The target was a type II toxin-antitoxin system toxin of the RelE/ParE family, from Bacteroidota, possibly a single domain of it: MNVYFSATAIRALDKIYLWYKLQRLTKIGKNKRAAIIKKSKLLKDNPYIGQMEEQLEHLNQDHRYLVEGEHKIIYRIENQNVIITDVFDTRQDPEKMKP

The starting design was a minibinder of 94 residues: DKELAKFKAYTLRLAPLLFGDNTKKNKKELEKGLKEYKKESKKFGKEYRRIQKKIYKIAEKLIDGDGDDDEFEDLKFELLKAIANNLDVEVKID

A model of the two together, with the target as the first chain:
Amino acid sequence: MNVYFSATAIRALDKIYLWYKLQRLTKIGKNKRAAIIKKSKLLKDNPYIGQMEEQLEHLNQDHRYLVEGEHKIIYRIENQNVIITDVFDTRQDPEKMKP
Amino acid sequence: DKELAKFKAYTLRLAPLLFGDNTKKNKKELEKGLKEYKKESKKFGKEYRRIQKKIYKIAEKLIDGDGDDDEFEDLKFELLKAIANNLDVEVKID
């Protein structure tokens, strides 16, 4: 299955990197971004391994997540494609999660 | 709109190079894609010029760069970000 990042998910990845860069921890920020991208690639061959995302269950679009560090990689499956919709910091308000 | 869809398609030809495992091999393919993108993107209206120029500048830095792996990965992500955010498109990871 092909795996895509939404524009929202790309912005979330960038925010993670920038937060560490501003604290002069650029290498840590790059490593965290790379780890999330690497974890996301597991969905190419294993699109259903993620747990159901209860916060988005009401949308009835089969939203699932993987965990990498402090973040949930939020995705859904549409037309035999994986769409990563958000990279959600679990320390935030769950209502901020993007579908 | 048919014109917007074509512009997005030409721009997305650069996206597969962003997450490739072989940076030198992807650099040559990016060079090919950028040449074609420059040639074909001139056919679109001037409202797309700002987005085109932003993408060109980042892609040219990737092609011309002599930087280390970290700098190259940074520029690849900047190119991905420019495509996804300015066109509001989903981008494939490889």

The site had a helical part and a strand part. The binder's fourth helix lay against target A7, I10, R11, L13, D14, K30 and R33, while its tail ran along target V3, Y4 and F5, held by backbone hydrogen bonds from binder V91 and I93. Every structure and outcome here was computed, so what we say about binding is a model's prediction and was never measured. Each step made changes to the binder and was compared with the best design so far, which we will call the reference.

We began with V89L, which was expected to hurt binding. Binder V89 sat in the loop leading into the tail and only grazed target F5 and A7. With leucine there, the model could not place the binder with confidence. Such light contacts did not explain the loss, and the starting design remained the reference.

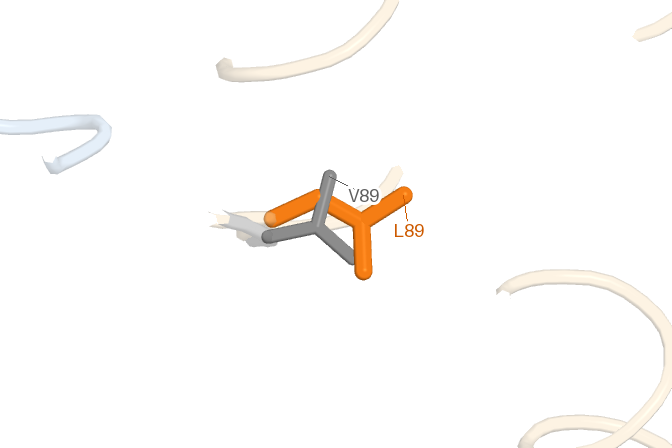
V89L is shown with no target residue near enough to draw; in the close-ups, old side chains are gray, new ones orange and target residues blue. These views use one predicted model apiece and draw its polar contacts as dashes; some don't hold up in repeat predictions, and the text doesn't count them.

Next came E90K, and it was expected to hurt. Lysine lay against target Y4 and I83 just as glutamate had, but farther along the tail, binder I93 lost touch with target K41. Reversing the charge may have shifted how the tail settled, though the local contacts gave no clear reason.

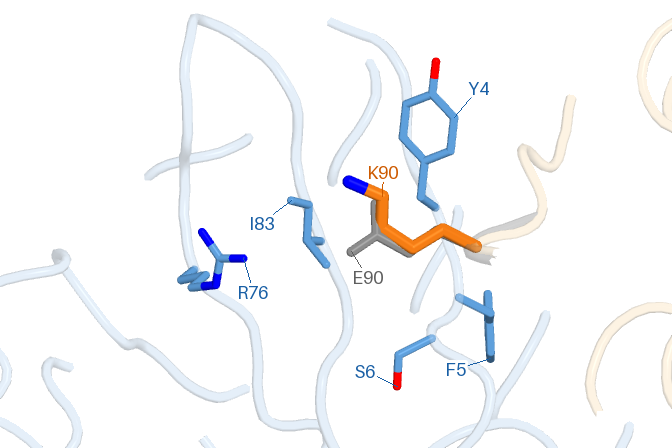
E90K is shown with target Y4, F5, S6, R76 and I83.

The third step paired F19V with D74K and was expected to hurt badly. Binder F19 had rested on target I37, and D74 had formed salt bridges with target K30 and R33. The variant had no reliable pose. A lysine facing those positive charges was a plausible cause, but the shrunken side chain at 19 could also have contributed.

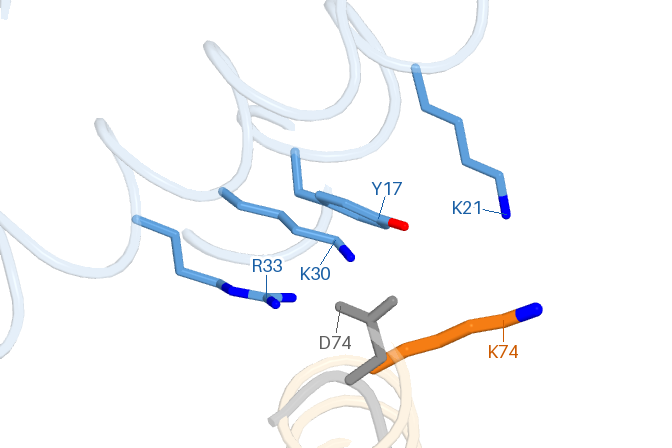
D74K, laid onto the earlier design's pose, is shown with target Y17, K21, K30 and R33.

F19Y together with L80M was expected to help. Tyrosine 19 no longer held steady contact with the target, while methionine 80 kept leucine's contact with target I10. Binder F77 now reached that isoleucine too, although I93 left target S40 and K41. Perhaps the flexible methionine let the helix nestle more closely around I10, but neither change was tried alone. Both went into the new reference.

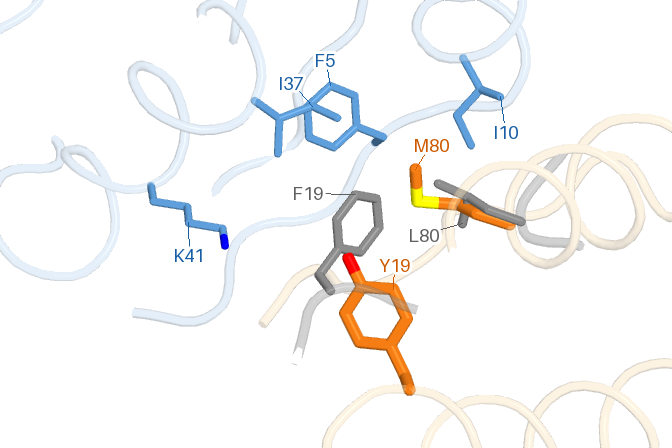
L80M and F19Y are shown with target F5, I10, I37 and K41.

We then came to K81E, a change expected to hurt a great deal. Binder K81 had laid its chain against target I10 and formed a salt bridge with target D14. With glutamate, no dependable complex emerged. The likely reason was that an attraction had become a repulsion between neighboring acids.

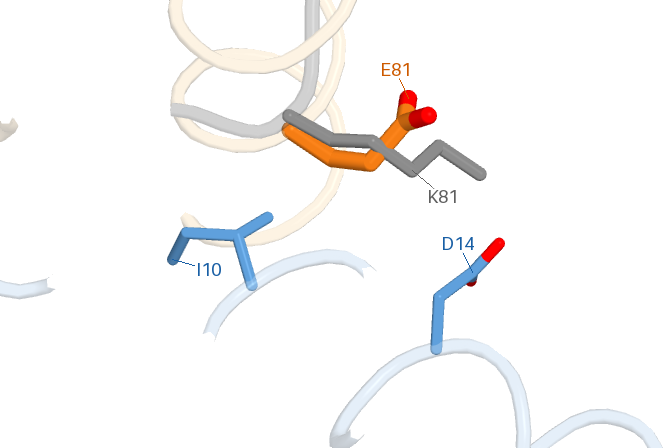
K81E is shown with target I10 and D14.

Step six combined F77Y, K92Q and I93Y, and was expected to hurt severely. Binder F77 had been nestled among target I10, L13, D14 and R33. In the tail, K92 had touched target N2 and Y4, and I93 had lain on target V3 and F5. The model found no convincing arrangement afterward. Either tyrosine might have pushed extra bulk and a hydroxyl into a snug, greasy spot, but the blame could not be divided.

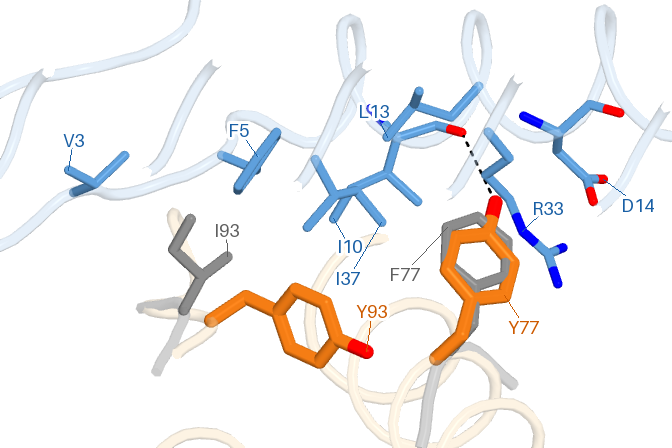
F77Y and I93Y are shown with target V3, F5, I10, L13, D14, R33 and I37.

For K81R, A84D and E90L together, the expectation was that they would hurt greatly, and the binder's position became uncertain. Arginine kept the charge suited to target D14, while leucine removed an acid beside target Y4 and I83. Aspartate 84 looked the most suspect, since it put a charge where a small methyl group had met the nonpolar target residues A7 and I10.

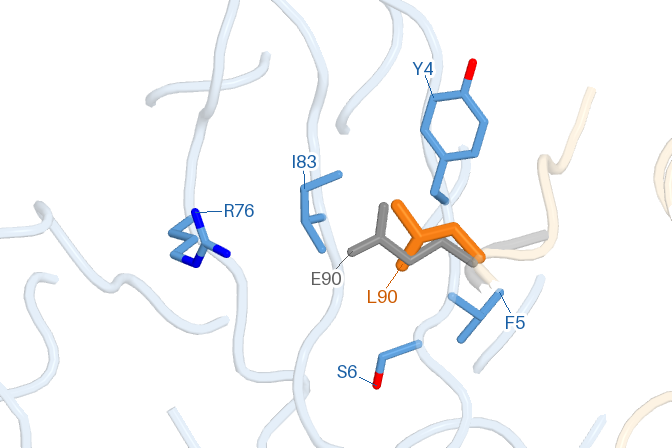
E90L is shown with target Y4, F5, S6, R76 and I83.

K81H with V89L was expected to make little difference. Histidine still lay against target I10 and D14, though without the salt bridge, and leucine 89 brushed target F5, S6 and A7. Binder E78 also no longer sat close to the like charge of target D14, which may have offset the loss. So the salt bridge seemed dispensable in this setting, and the leucine that had fared poorly in the starting design was tolerated. The reference did not move.

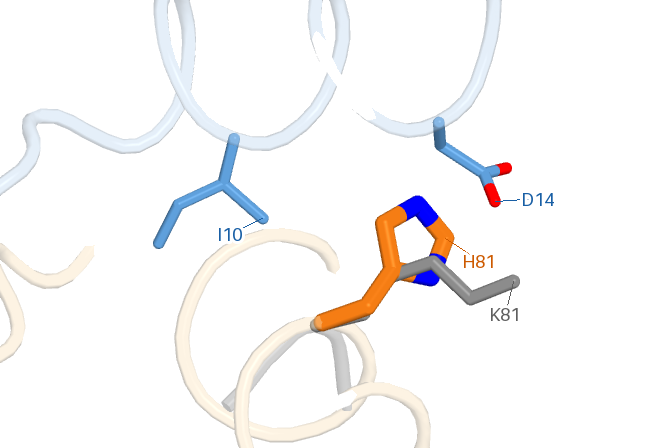
K81H is shown with target I10 and D14.

Step nine was K92P alone, and it was expected to help. Proline kept the contact with target Y4 and gave up the one with target N2, while binder D94 lost a backbone hydrogen bond to target K44. The contacts therefore did not account for the gain. Proline restricts the backbone, and sitting between V91 and I93, it may have held the tail in a shape ready to pair with the target's strand. It was carried into the reference.

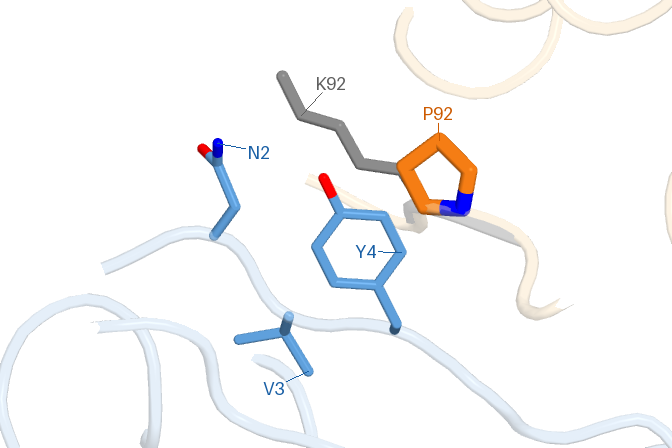
K92P is shown with target N2, V3 and Y4.

F77L, also on its own, was expected to hurt sharply. The phenylalanine ring had spanned target I10, L13, D14 and R33, whereas leucine reached only target R33 and I37. Binder D74 also stopped leaning on target K30, and M80 lost a contact it had by then with target F5. Being hydrophobic was apparently not enough here: the broad ring seemed to seat the surrounding helix.

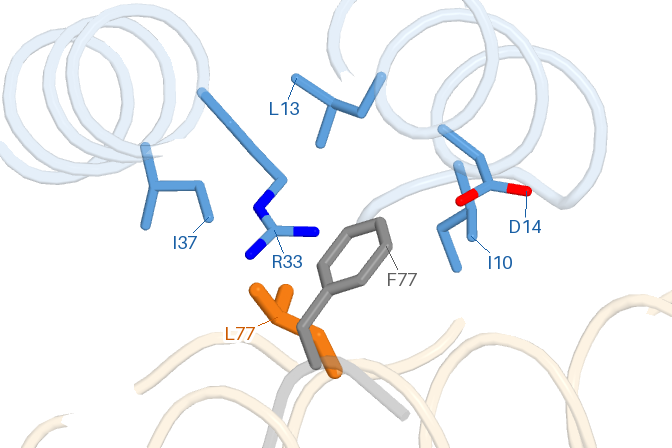
F77L is shown with target I10, L13, D14, R33 and I37.

Then came F77M, E90I and D94N, a set expected to hurt heavily. Methionine 77 touched only target R33, and the helix loosened much as before, with binder K81 also leaving target I10. Isoleucine 90 preserved the contacts with target Y4, S6 and I83. Asparagine 94 traded a salt bridge with target K44 for hydrogen bonds to the backbone of target M1 and V3. Given the previous step, the missing ring was the likeliest cause.

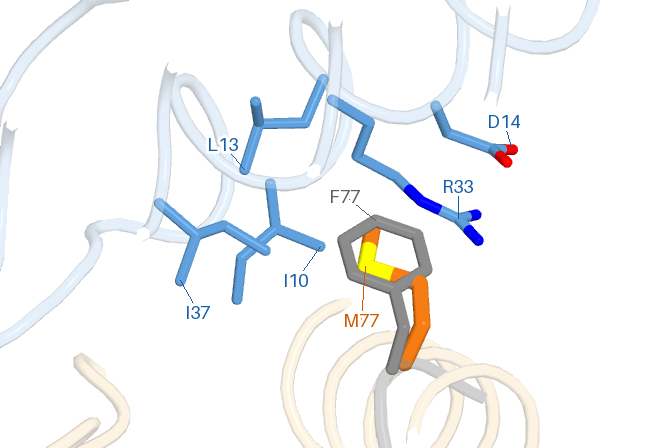
F77M is shown with target I10, L13, D14, R33 and I37.

A84F with P92Y was expected to hurt a lot, and it left no trustworthy pose. Phenylalanine probably could not fit where alanine had sat against target A7 and I10. Tyrosine, meanwhile, removed the helpful proline beside target Y4, so both changes were plausible contributors.

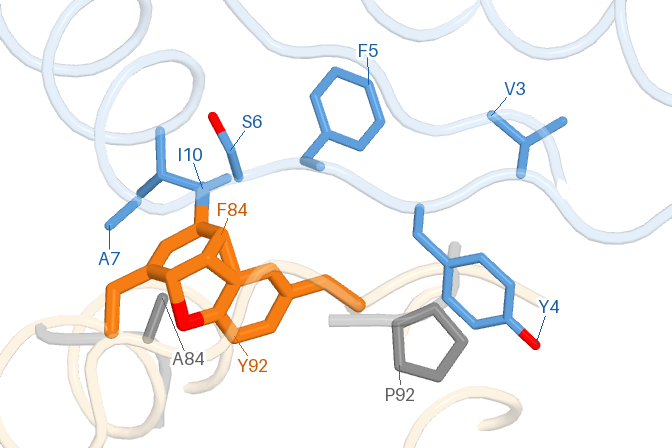
A84F and P92Y are shown with target V3, Y4, F5, S6, A7 and I10.

Step thirteen, M80D with K81R, was expected to hurt profoundly. Binder M80 had covered target F5 and I10, next to K81 and its salt bridge with target D14, and the variant could not be positioned reliably. Burying an aspartate against those hydrophobic residues would be costly. Arginine was harder to judge, because here, as in step seven, it arrived with a new acid on the same face.

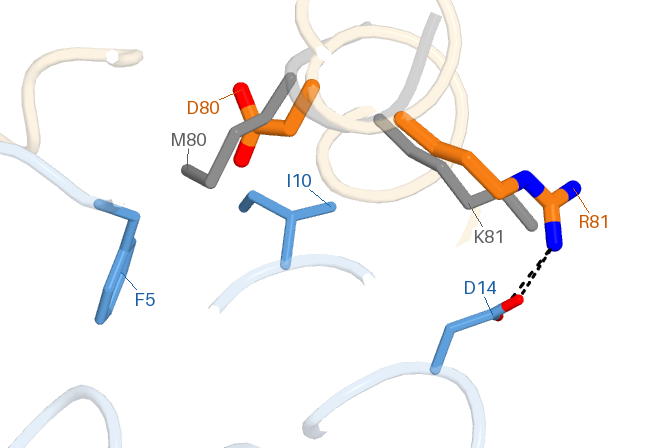
K81R and M80D are shown with target F5, I10 and D14.

Taken together, D74N, K81M and E90P were expected to hurt substantially. Asparagine 74 kept only a hydrogen bond to target R33, and methionine 81 touched target I10 and D14 without pairing charges. Proline 90 retained target Y4 but lost S6 and I83, and binder M80 slipped off target F5. Removing salt bridges at both helix positions may have been too much, though the proline could also have distorted the tail.

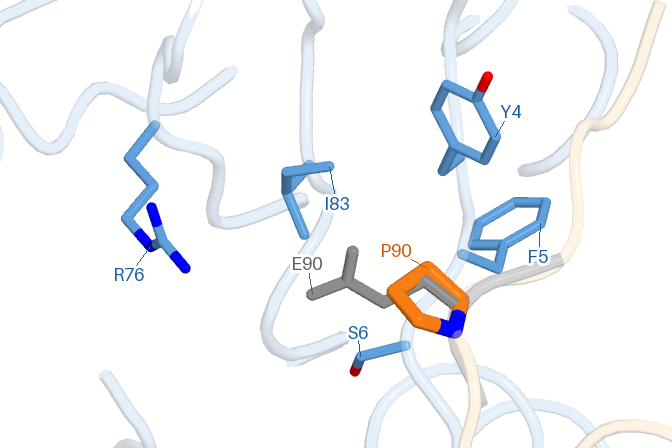
E90P is shown with target Y4, F5, S6, R76 and I83.

The next set was D88N, E90D and D94N, and it was expected to help. Asparagine 88 lightly touched target R11 as well as A7, and the shorter aspartate 90 kept only target Y4. Asparagine 94 again gave up the salt bridge and hydrogen-bonded to the backbone of target M1 and V3, while lying against target N2, V3 and K44. Fastening the tail's end was an appealing explanation, but D94N was never isolated and had also been part of the poor result at step eleven. All three changes joined the reference.

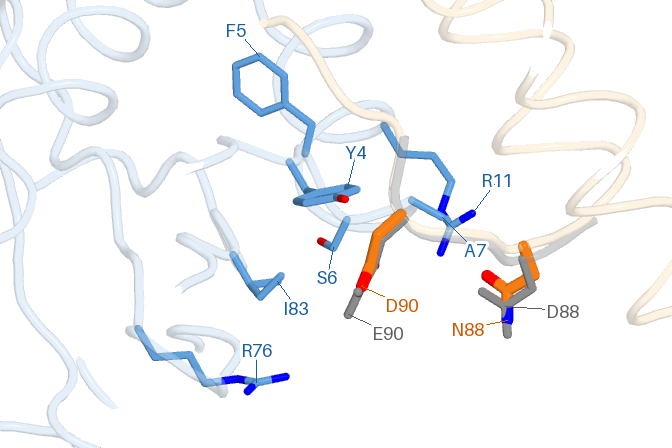
E90D and D88N are shown with target Y4, F5, S6, A7, R11, R76 and I83.

M80L with V91I was expected to hurt. Back at leucine, position 80 lost target F5 and barely reached target I10. Isoleucine 91 kept valine's backbone hydrogen bond with F5 and its contact with I10. That pointed toward position 80, where methionine's longer, unbranched chain seemed better able to reach both target residues.

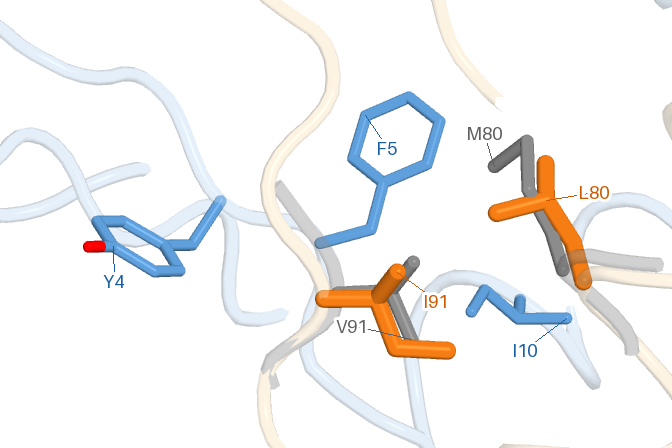
V91I and M80L are shown with target Y4, F5 and I10.

Step seventeen introduced A84V and N88V, which were expected to hurt by a wide margin. Valine 84 still met target A7 and I10, but valine 88 had no lasting contact, and binder M80 came away from target F5. Even a modestly larger side chain at 84 may have propped the helix off the target, although the change at 88 could have mattered too.

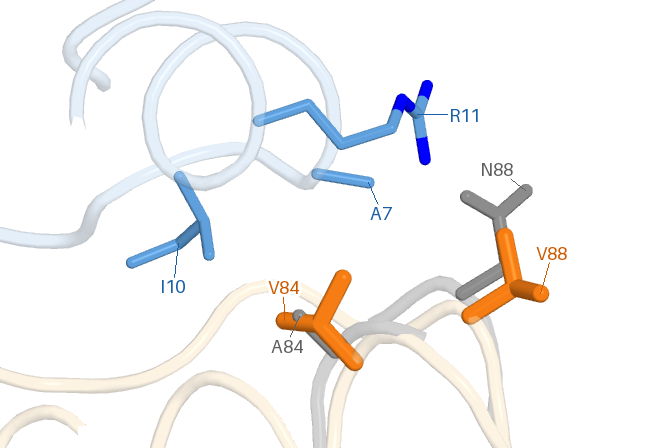
A84V and N88V are shown with target A7, I10 and R11.

With D70Y and A84I, the changes were expected to hurt badly, and no credible pose remained. Tyrosine removed the acid that had formed a salt bridge with target K27, and isoleucine added bulk against target A7 and I10. Crowding at 84 would fit the earlier variants there, though none had changed that position alone.

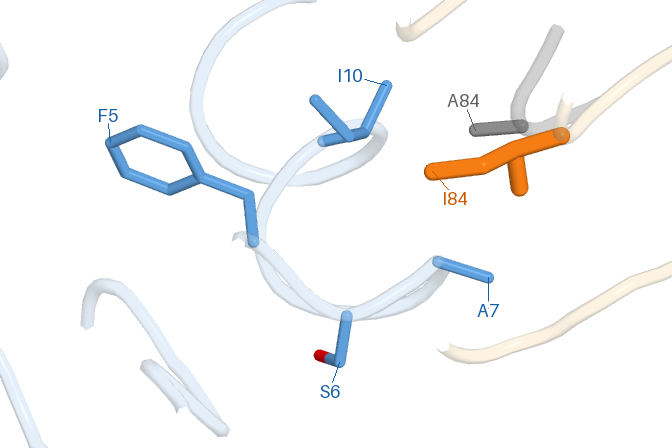
A84I is shown with target F5, S6, A7 and I10.

K25E, D70E and V91I together were expected neither to help nor to hurt appreciably. Position 25, in the binder's second helix, made no steady target contact before or after. Glutamate 70 moved its salt bridge from target K27 to K30, and isoleucine 91 again behaved like valine. This supported the idea that leucine 80 had caused the setback at step sixteen. The reference stayed as it was.

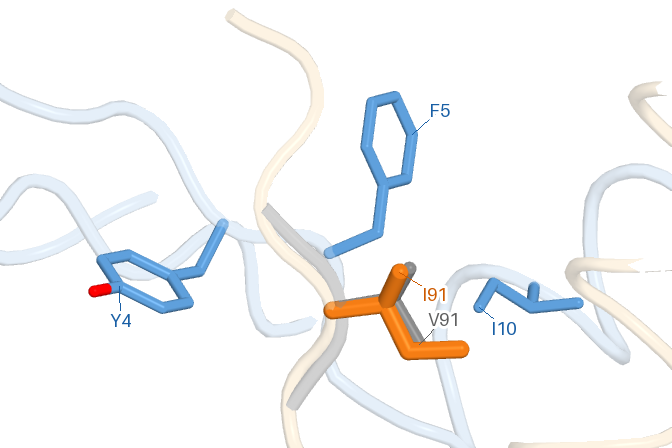
V91I is shown with target Y4, F5 and I10.

The best design overall was therefore the one from step fifteen, carrying F19Y, L80M, D88N, E90D, K92P and D94N. It was predicted to bind far better than the starting design, with a confidently modelled interface: DKELAKFKAYTLRLAPLLYGDNTKKNKKELEKGLKEYKKESKKFGKEYRRIQKKIYKIAEKLIDGDGDDDEFEDLKFELMKAIANNLNVDVPIN

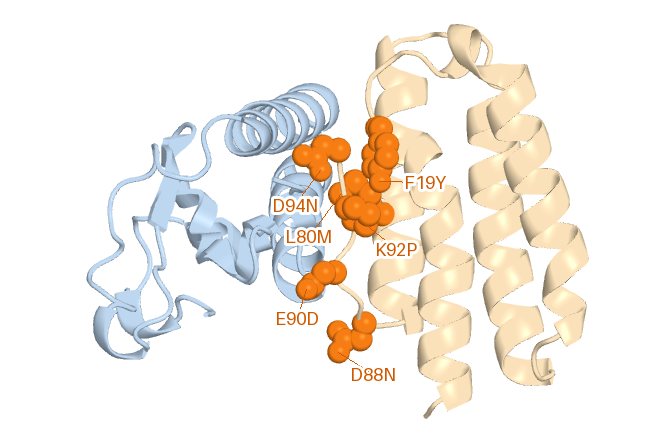
The whole final complex is shown with the target in pale blue, the binder in pale orange and the side chains that differ from the start as orange spheres.

So what did this target want? The predictions favored a close hydrophobic fit around target I10, with phenylalanine at binder position 77, methionine at 80 reaching target F5, and a small alanine at 84. Around that core they favored complementary charge: acids at binder 70 and 74 facing target K27, K30 and R33, and lysine at 81 facing target D14, with histidine tolerated in one combination. In the tail, they favored valine or isoleucine at 91 and isoleucine at 93 pairing with the target's strand, and proline between them. Asparagine at 88, aspartate at 90 and asparagine at 94 were favored as a group.

On the evidence of single changes, the predictions argued against leucine at 77, glutamate at 81 and lysine at 90. On the weaker evidence of combined changes, they also argued against other replacements for the ring at 77, lysine at 74, an acid at 80 and anything larger than alanine at 84.